# Design review: a minibinder for a molybdopterin synthase subunit

The starting design is a helical minibinder of 93 residues that rests its third and fifth helices against the molybdopterin synthase sulfur carrier subunit from unclassified Gammaproteobacteria. All structures and binding effects here are computed, not measured.

Target sequence: MIKLVFFASLREELGCGSLEIEFNQPLRLSALIKQLEKKKGNHWGKVLASESVKIAINKEIVVNDELLSDGCEVAFLPPVTGG

Starting design: SPPANLSFEERLAMVNSPNGKELIKKRIQSFEDVSKQQDAMENFFASLYERDKEAARKLVEITKEIIKELPPKYAETIDFLEILVNMYTRLLQ

Here is the predicted structure of the unmutated complex.
Amino acid sequence: MIKLVFFASLREELGCGSLEIEFNQPLRLSALIKQLEKKKGNHWGKVLASESVKIAINKEIVVNDELLSDGCEVAFLPPVTGG
Amino acid sequence: SPPANLSFEERLAMVNSPNGKELIKKRIQSFEDVSKQQDAMENFFASLYERDKEAARKLVEITKEIIKELPPKYAETIDFLEILVNMYTRLLQ
Repeated sequence: MIKLVFFASLREELGCGSLEIEFNQPLRLSALIKQLEKKKGNHWGKVLASESVKIAINKEIVVNDELLSDGCEVAFLPPVTGG
Repeated sequence: SPPANLSFEERLAMVNSPNGKELIKKRIQSFEDVSKQQDAMENFFASLYERDKEAARKLVEITKEIIKELPPKYAETIDFLEILVNMYTRLLQ
């Protein structure tokens, strides 16, 4: 299982604070986002693939298309707002 | 209703206060809506980082202390704050 967490305004925008997905094979971040788009709809894909969204794996921000490990946590953080 | 937004000057004053850790911790705990709390803390870090990196360094250290003191019911808050601390530690070297 991979645990997904959606922080701050992303929780509101997606209507979801957390989600678990099955780990059936090696998976990159980009492939994860495509799977979420297929399962949840185009809105999820558009929001999560935005360049302003930051991604953390096991609480560490990543900038590359990392390969996910079974049991990891993937967190999505929105762009900073003014308020 | 949610706590009022802080100006940059108010954020700076809290970080530099002798009592700053307690003020920031109580503000974190005052949010009923975890999404608003997370947005507020992200804005706190980002605004200090953009305008006063020494204050941002202080906020990183204050936040590390707050994480140790928060009760277990704040597990989701602690998770988010750890991500912010890790991110800004890297950005600040």

Along binder helix 3, Ser35 and Gln38 hydrogen-bond to the backbone of target Ala8, while Glu42, Asn43 and Ala46 meet the target's tail at Val80 and Thr81. On helix 5, Phe80 and Ile83 cover target Phe7 and Leu77, flanked by salt bridges to target Arg11 and Lys59.

## Step 1: Positions 42 and 79

With glutamate 42 to tyrosine and aspartate 79 to serine, the binder is predicted to bind far more strongly than the starting design. On helix 3, Glu42 meets only target Val80, whereas tyrosine also lies against Leu77 and Pro78 and hydrogen-bonds to the Pro78 backbone. On helix 5, Ser79 trades a salt bridge with target Lys59 for a hydrogen bond and removes a negative charge near target Glu73.

Better nonpolar coverage and less repulsion could both contribute. This design becomes the current lead.

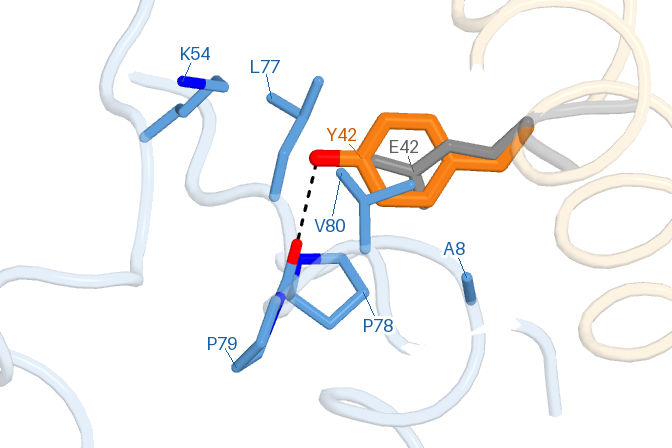
Glutamate 42 (gray) to tyrosine (orange), with target residues in blue, including Leu77, Pro78 and Val80. These views use one predicted model apiece and draw its polar contacts as dashes; the text goes by what most predictions agree on, which may be fewer bonds.

## Step 2: Positions 34 and 46

Valine 34 to lysine with alanine 46 to methionine appears to impair predicted binding. Both sit on helix 3. Val34 rests against target Arg11, which lysine hardly reaches, perhaps because both are positive. Met46 finds no partner beyond target Val80, which alanine already meets, and binder Ser79 loses its hydrogen bond to target Lys59. Neither mutation is kept.

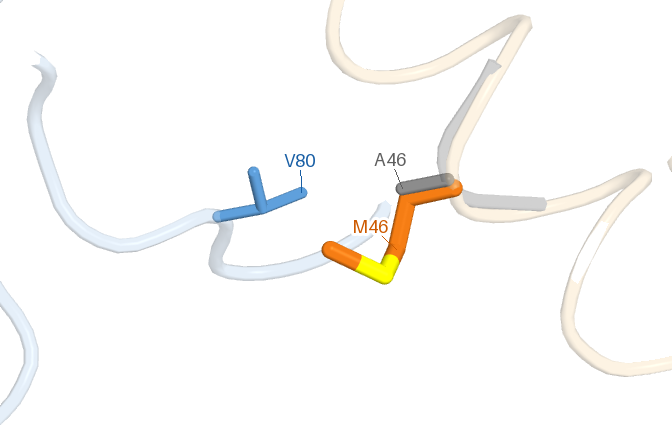
Alanine 46 to methionine, beside target Val80.

## Step 3: Positions 83 and 87

For isoleucine 83 to glutamine with methionine 87 to tyrosine, predicted binding goes down sharply. In the current lead, Ile83 nestles among target Phe7, Ala56, Lys59 and Leu77, while Met87 covers target Lys54 and Ile61. The variant cannot be placed reliably, so its contacts are unknown. A polar amide may suit this largely nonpolar patch poorly, or the rigid ring may not fit where methionine does. Both are dropped.

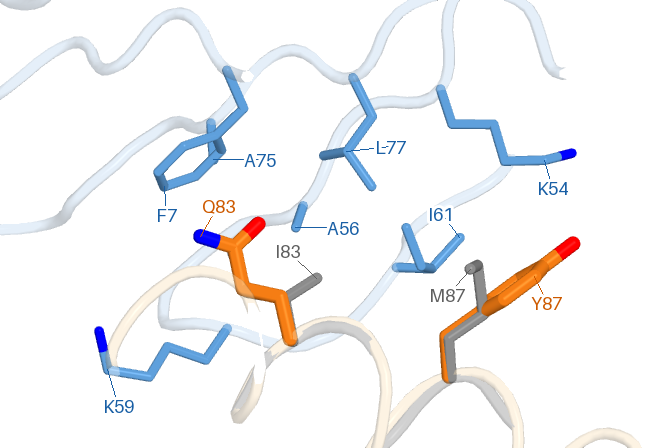
Isoleucine 83 to glutamine and methionine 87 to tyrosine, overlaid on the earlier pose near target Phe7, Lys54, Ile61 and Leu77.

## Step 4: Positions 39 and 86

With aspartate 39 to asparagine and asparagine 86 to leucine, the binder is expected to bind far more weakly than the current lead. Asp39 only grazes target Ala8 and Ser9, while asparagine contacts Ala8 and hydrogen-bonds to the target's Ser9 backbone and Glu12. Leu86, however, gives up hydrogen bonds to the target's Lys59 backbone and Glu60, and binder Ser79 and Glu82 also lose contacts with that lysine. The losses on helix 5 plausibly outweigh the gains, and the lead stands.

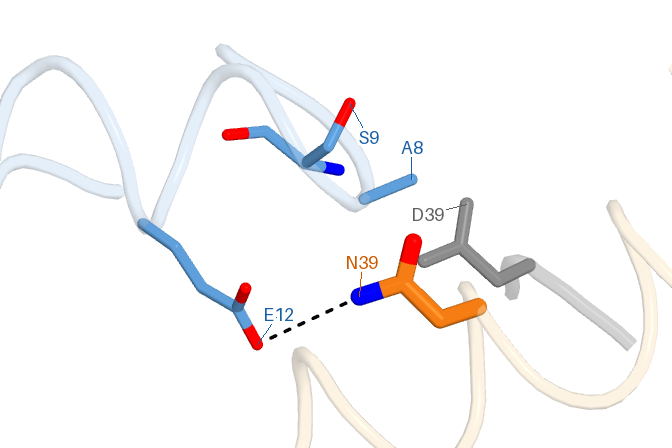
Aspartate 39 to asparagine, with target Ala8, Ser9 and Glu12.

## Step 5: Positions 35 and 42

Serine 35 to arginine with tyrosine 42 to phenylalanine appears to impair modelled binding severely. No dependable pose emerges. Arginine may be too large for the spot where Ser35 bonds to target Ala8 and Arg11, and phenylalanine lacks the hydroxyl to bond with the target's Pro78 backbone. Either could be responsible, and neither is kept.

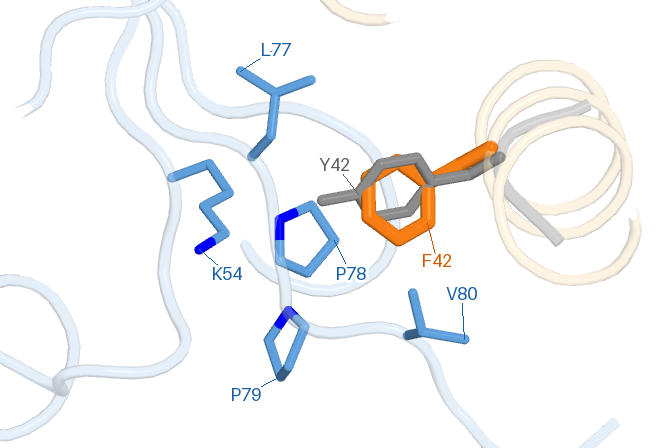
Tyrosine 42 to phenylalanine, near target Leu77, Pro78 and Val80.

## Step 6: Positions 39 and 91

For aspartate 39 to methionine with leucine 91 to glutamate, predicted binding goes up. Where aspartate makes only glancing contact, Met39 settles against target Ala8 and Pro78, and binder Asn43 gains a hydrogen bond to the target's Thr81 backbone. Position 91, on helix 5, has no lasting contact before or after. Methionine's nonpolar fit is therefore the likelier cause, though it is not tested alone. Both mutations enter the current lead.

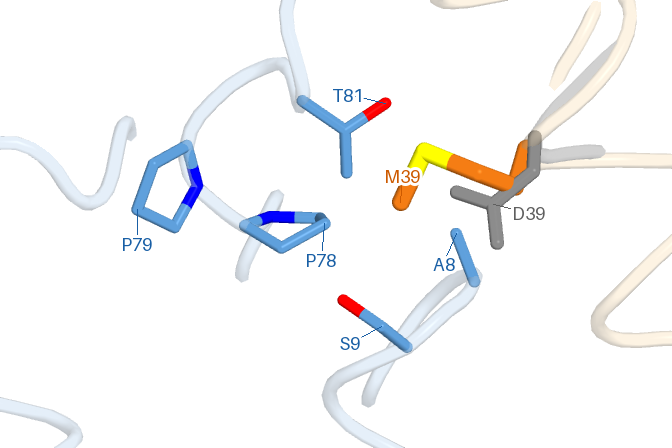
Aspartate 39 to methionine, near target Ala8, Pro78 and Thr81.

## Step 7: Positions 6 and 84

With leucine 6 to valine and leucine 84 to methionine, the binder is predicted to bind about as strongly as the current lead. Val6, in a loop, newly brushes target Gly83, and either residue at 84 only skims target Leu77. Binder Ser35 loses its hydrogen bond to target Arg11 at no evident net cost. These peripheral mutations are not carried forward.

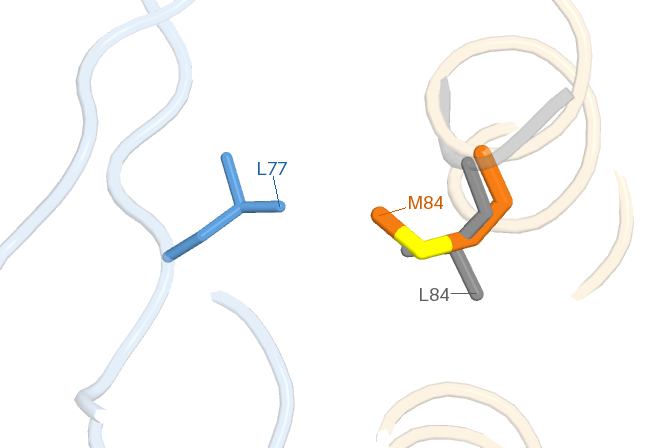
Leucine 84 to methionine, beside target Leu77.

## Step 8: Positions 6 and 76

Leucine 6 to isoleucine with glutamate 76 to arginine appears to impair computed binding greatly. Position 6 makes no consistent contact either way. On helix 5, Arg76 replaces a salt bridge to target Arg11 with a like charge, although it hydrogen-bonds to the target's Gly17 backbone. Binder Arg90 also loses its salt bridge with target Glu60. Charge reversal is the likely problem, and the lead is unchanged.

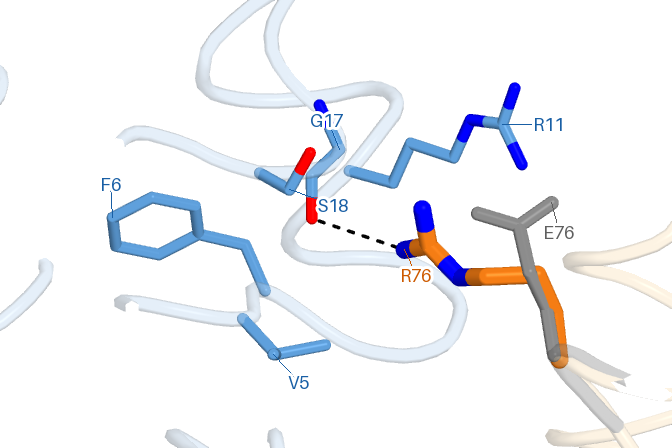
Glutamate 76 to arginine, near target Arg11 and Gly17.

## Step 9: Positions 56 and 75

For alanine 56 to leucine with alanine 75 to glutamate, predicted binding goes up. Neither binder position, on helices 4 and 5 respectively, holds a contact with the target before or after. Elsewhere, binder Lys36 gains a salt bridge with target Glu12, and Ser35 shifts its packing from target Ala8 to Arg11. The contacts offer no direct explanation for how the mutations help. Both join the current lead.

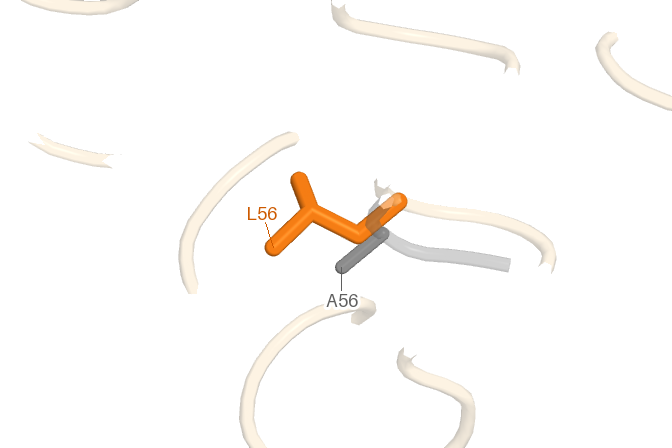
Binder alanine 56 to leucine, with no target residue near enough to show.

## Step 10: Positions 38 and 46

With glutamine 38 to asparagine and alanine 46 to leucine, the binder is expected to bind far more weakly than the current lead. Its placement is uncertain. The shorter amide may miss the backbone of target Ala8, which Gln38 bonds to, while leucine may crowd target Val80, where alanine fits. Both mutations are set aside.

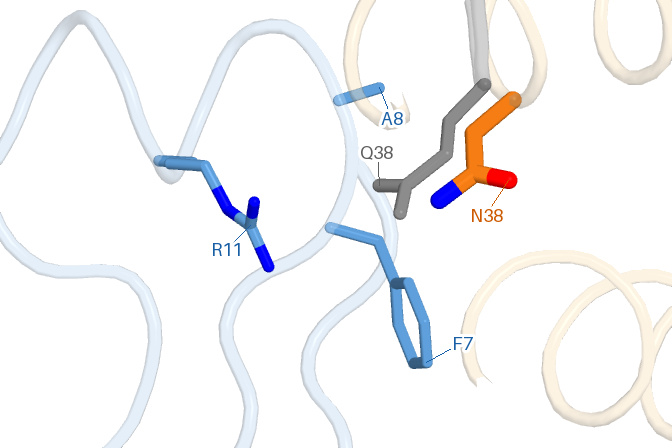
Glutamine 38 to asparagine, with target Phe7, Ala8 and Arg11.

## Step 11: Positions 43 and 82

Asparagine 43 to serine with glutamate 82 to lysine appears to impair predicted binding severely. Asn43 hydrogen-bonds to the side chain and backbone of target Thr81 and touches Gly83, but serine merely grazes Val80. The binder's own Arg11 also loses its bond to target Gly83, and binder Lys36 its salt bridge to target Glu12.

Lys82 still lies against target Lys59 but cannot pair with its charge. A looser hold on the tail and the added positive charge may both matter. The lead stands.

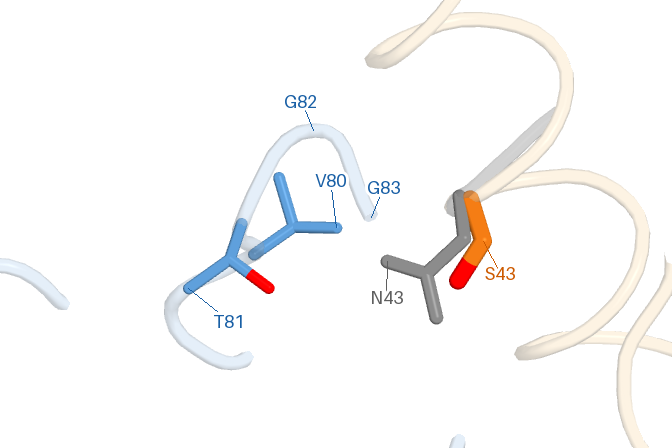
Asparagine 43 to serine, along target Val80, Thr81, Gly82 and Gly83.

## Step 12: Positions 76 and 82

For glutamate 76 to serine with glutamate 82 to threonine, predicted binding stays roughly put. Both salt bridges disappear, yet Ser76 hydrogen-bonds to target Arg11 and Thr82 still leans on target Lys59. Neutral polar residues seem sufficient, which suggests that losing these bridges does not by itself explain steps 8 and 11. The current lead keeps its glutamates.

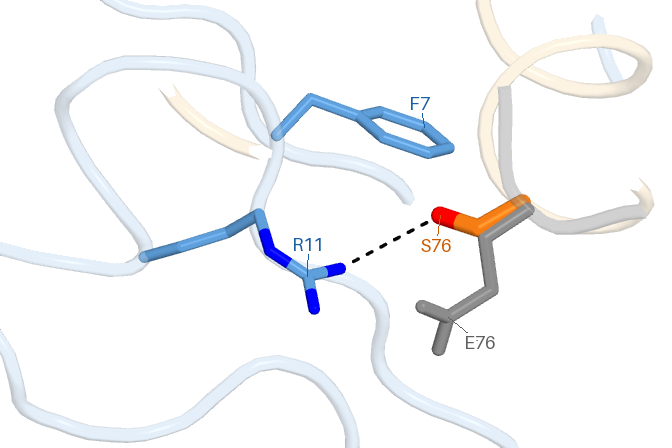
Glutamate 76 to serine, with target Phe7 and Arg11.

## Step 13: Positions 47 and 83

With serine 47 to glutamate and isoleucine 83 to valine, the binder is predicted to bind more weakly than the current lead. Valine retains target Lys59 and Leu77 but no longer reaches Phe7 or Ala56, and binder Ser79 loses its bond to that lysine. Glu47, on helix 3, gives up only a faint contact with target Gly83, so an underfilled patch at binder position 83 is the likelier cause. Neither mutation is kept.

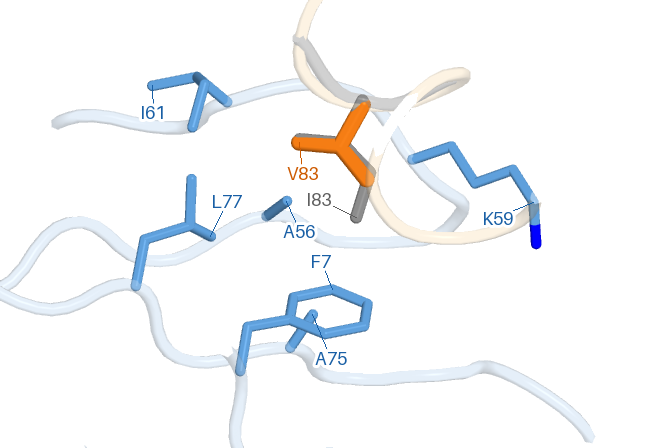
Isoleucine 83 to valine, among target Phe7, Ala56, Lys59 and Leu77.

## Step 14: Positions 35 and 80

Serine 35 to arginine with phenylalanine 80 to tyrosine appears to impair modelled binding greatly. As in step 5, a design with Arg35 has no trustworthy pose, which casts suspicion on bulk and positive charge beside target Arg11. Tyrosine's hydroxyl could also disturb the packing of Phe80 against target Phe7 and Leu77. The lead is unchanged.

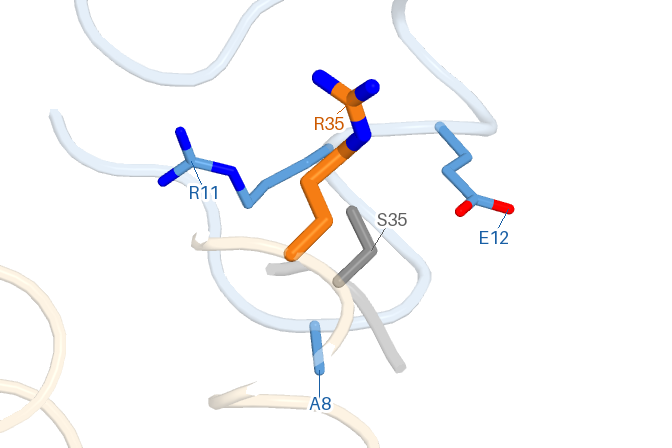
Serine 35 to arginine, with target Ala8, Arg11 and Glu12.

## Step 15: Positions 35 and 42

For serine 35 to aspartate with tyrosine 42 to methionine, predicted binding goes down steeply. Asp35 loses the backbone hydrogen bond to target Ala8 and brings negative charge near target Glu12, whose salt bridge with binder Lys36 breaks. Met42 keeps target Pro78 and Val80 but loses Leu77 and the Pro78 hydrogen bond. New contacts from binder Tyr49 to target Thr81 and Gly82 apparently cannot compensate. Both mutations are dropped.

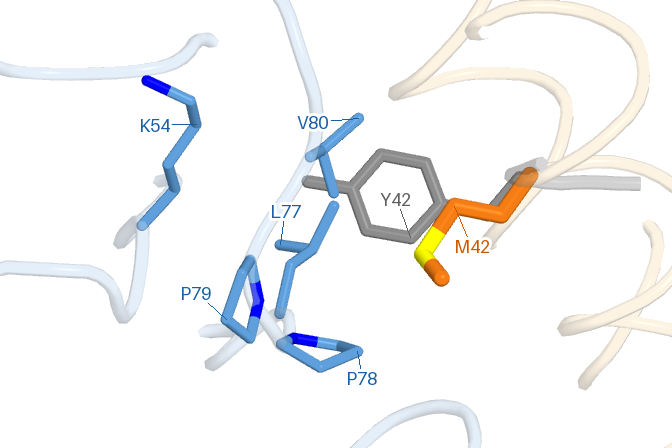
Tyrosine 42 to methionine, near target Leu77, Pro78 and Val80.

## Step 16: Positions 33 and 38

With aspartate 33 to threonine and glutamine 38 to lysine, the binder is expected to bind far more weakly than the current lead. Its bound arrangement is unresolved. Removing the loop residue Asp33 should ease repulsion from target Glu12, so disrupting the bond from Gln38 to target Ala8 is the more plausible cause, consistent with step 10. Neither mutation is kept.

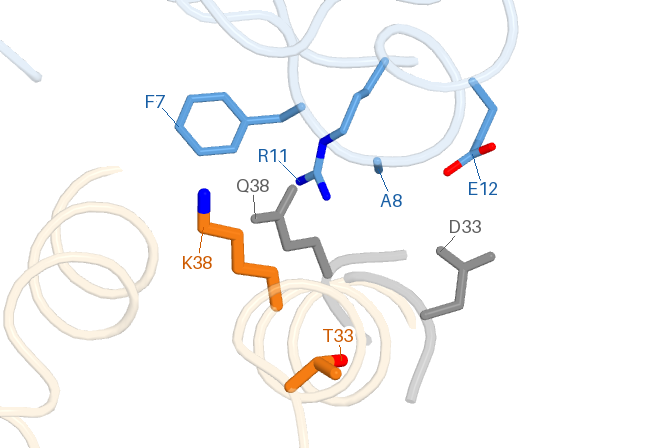
Glutamine 38 to lysine and aspartate 33 to threonine, with target Phe7, Ala8, Arg11 and Glu12.

## What this target wants from a binder

The best design comes from step 9 and carries Met39, Tyr42, Leu56, Glu75, Ser79 and Glu91. It is predicted to bind far more strongly than the start, with a confidently modelled interface.

Final design: SPPANLSFEERLAMVNSPNGKELIKKRIQSFEDVSKQQMAMYNFFASLYERDKEALRKLVEITKEIIKELPPKYEETISFLEILVNMYTRELQ

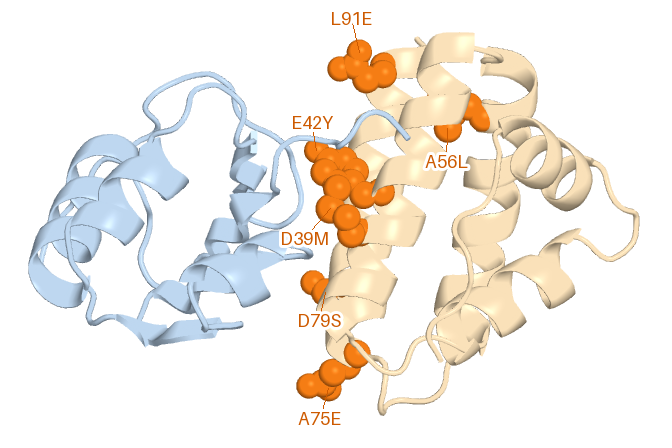
The final complex, with the target pale blue, the binder pale orange and side chains that differ from the start as orange spheres.

Because mutations come in pairs, preferences at single positions are inferences. On helix 3, the predictions favor small, polar Ser35 and the long amide of Gln38 at the target's Ala8 backbone. Along the target's tail, they favor nonpolar Met39, a hydrogen-bonding aromatic at 42, an amide at 43 and probably a small residue at 46. On helix 5, they favor hydrophobic Phe80, Ile83 and Met87 over target Phe7, Leu77 and Ile61, with Asn86 bonding to target Lys59 and Glu60.

Binder positions 76 and 82 appear to accept acidic or small polar side chains. The predictions argue against positive charge there, either charge at 35, and a smaller or polar residue at 83.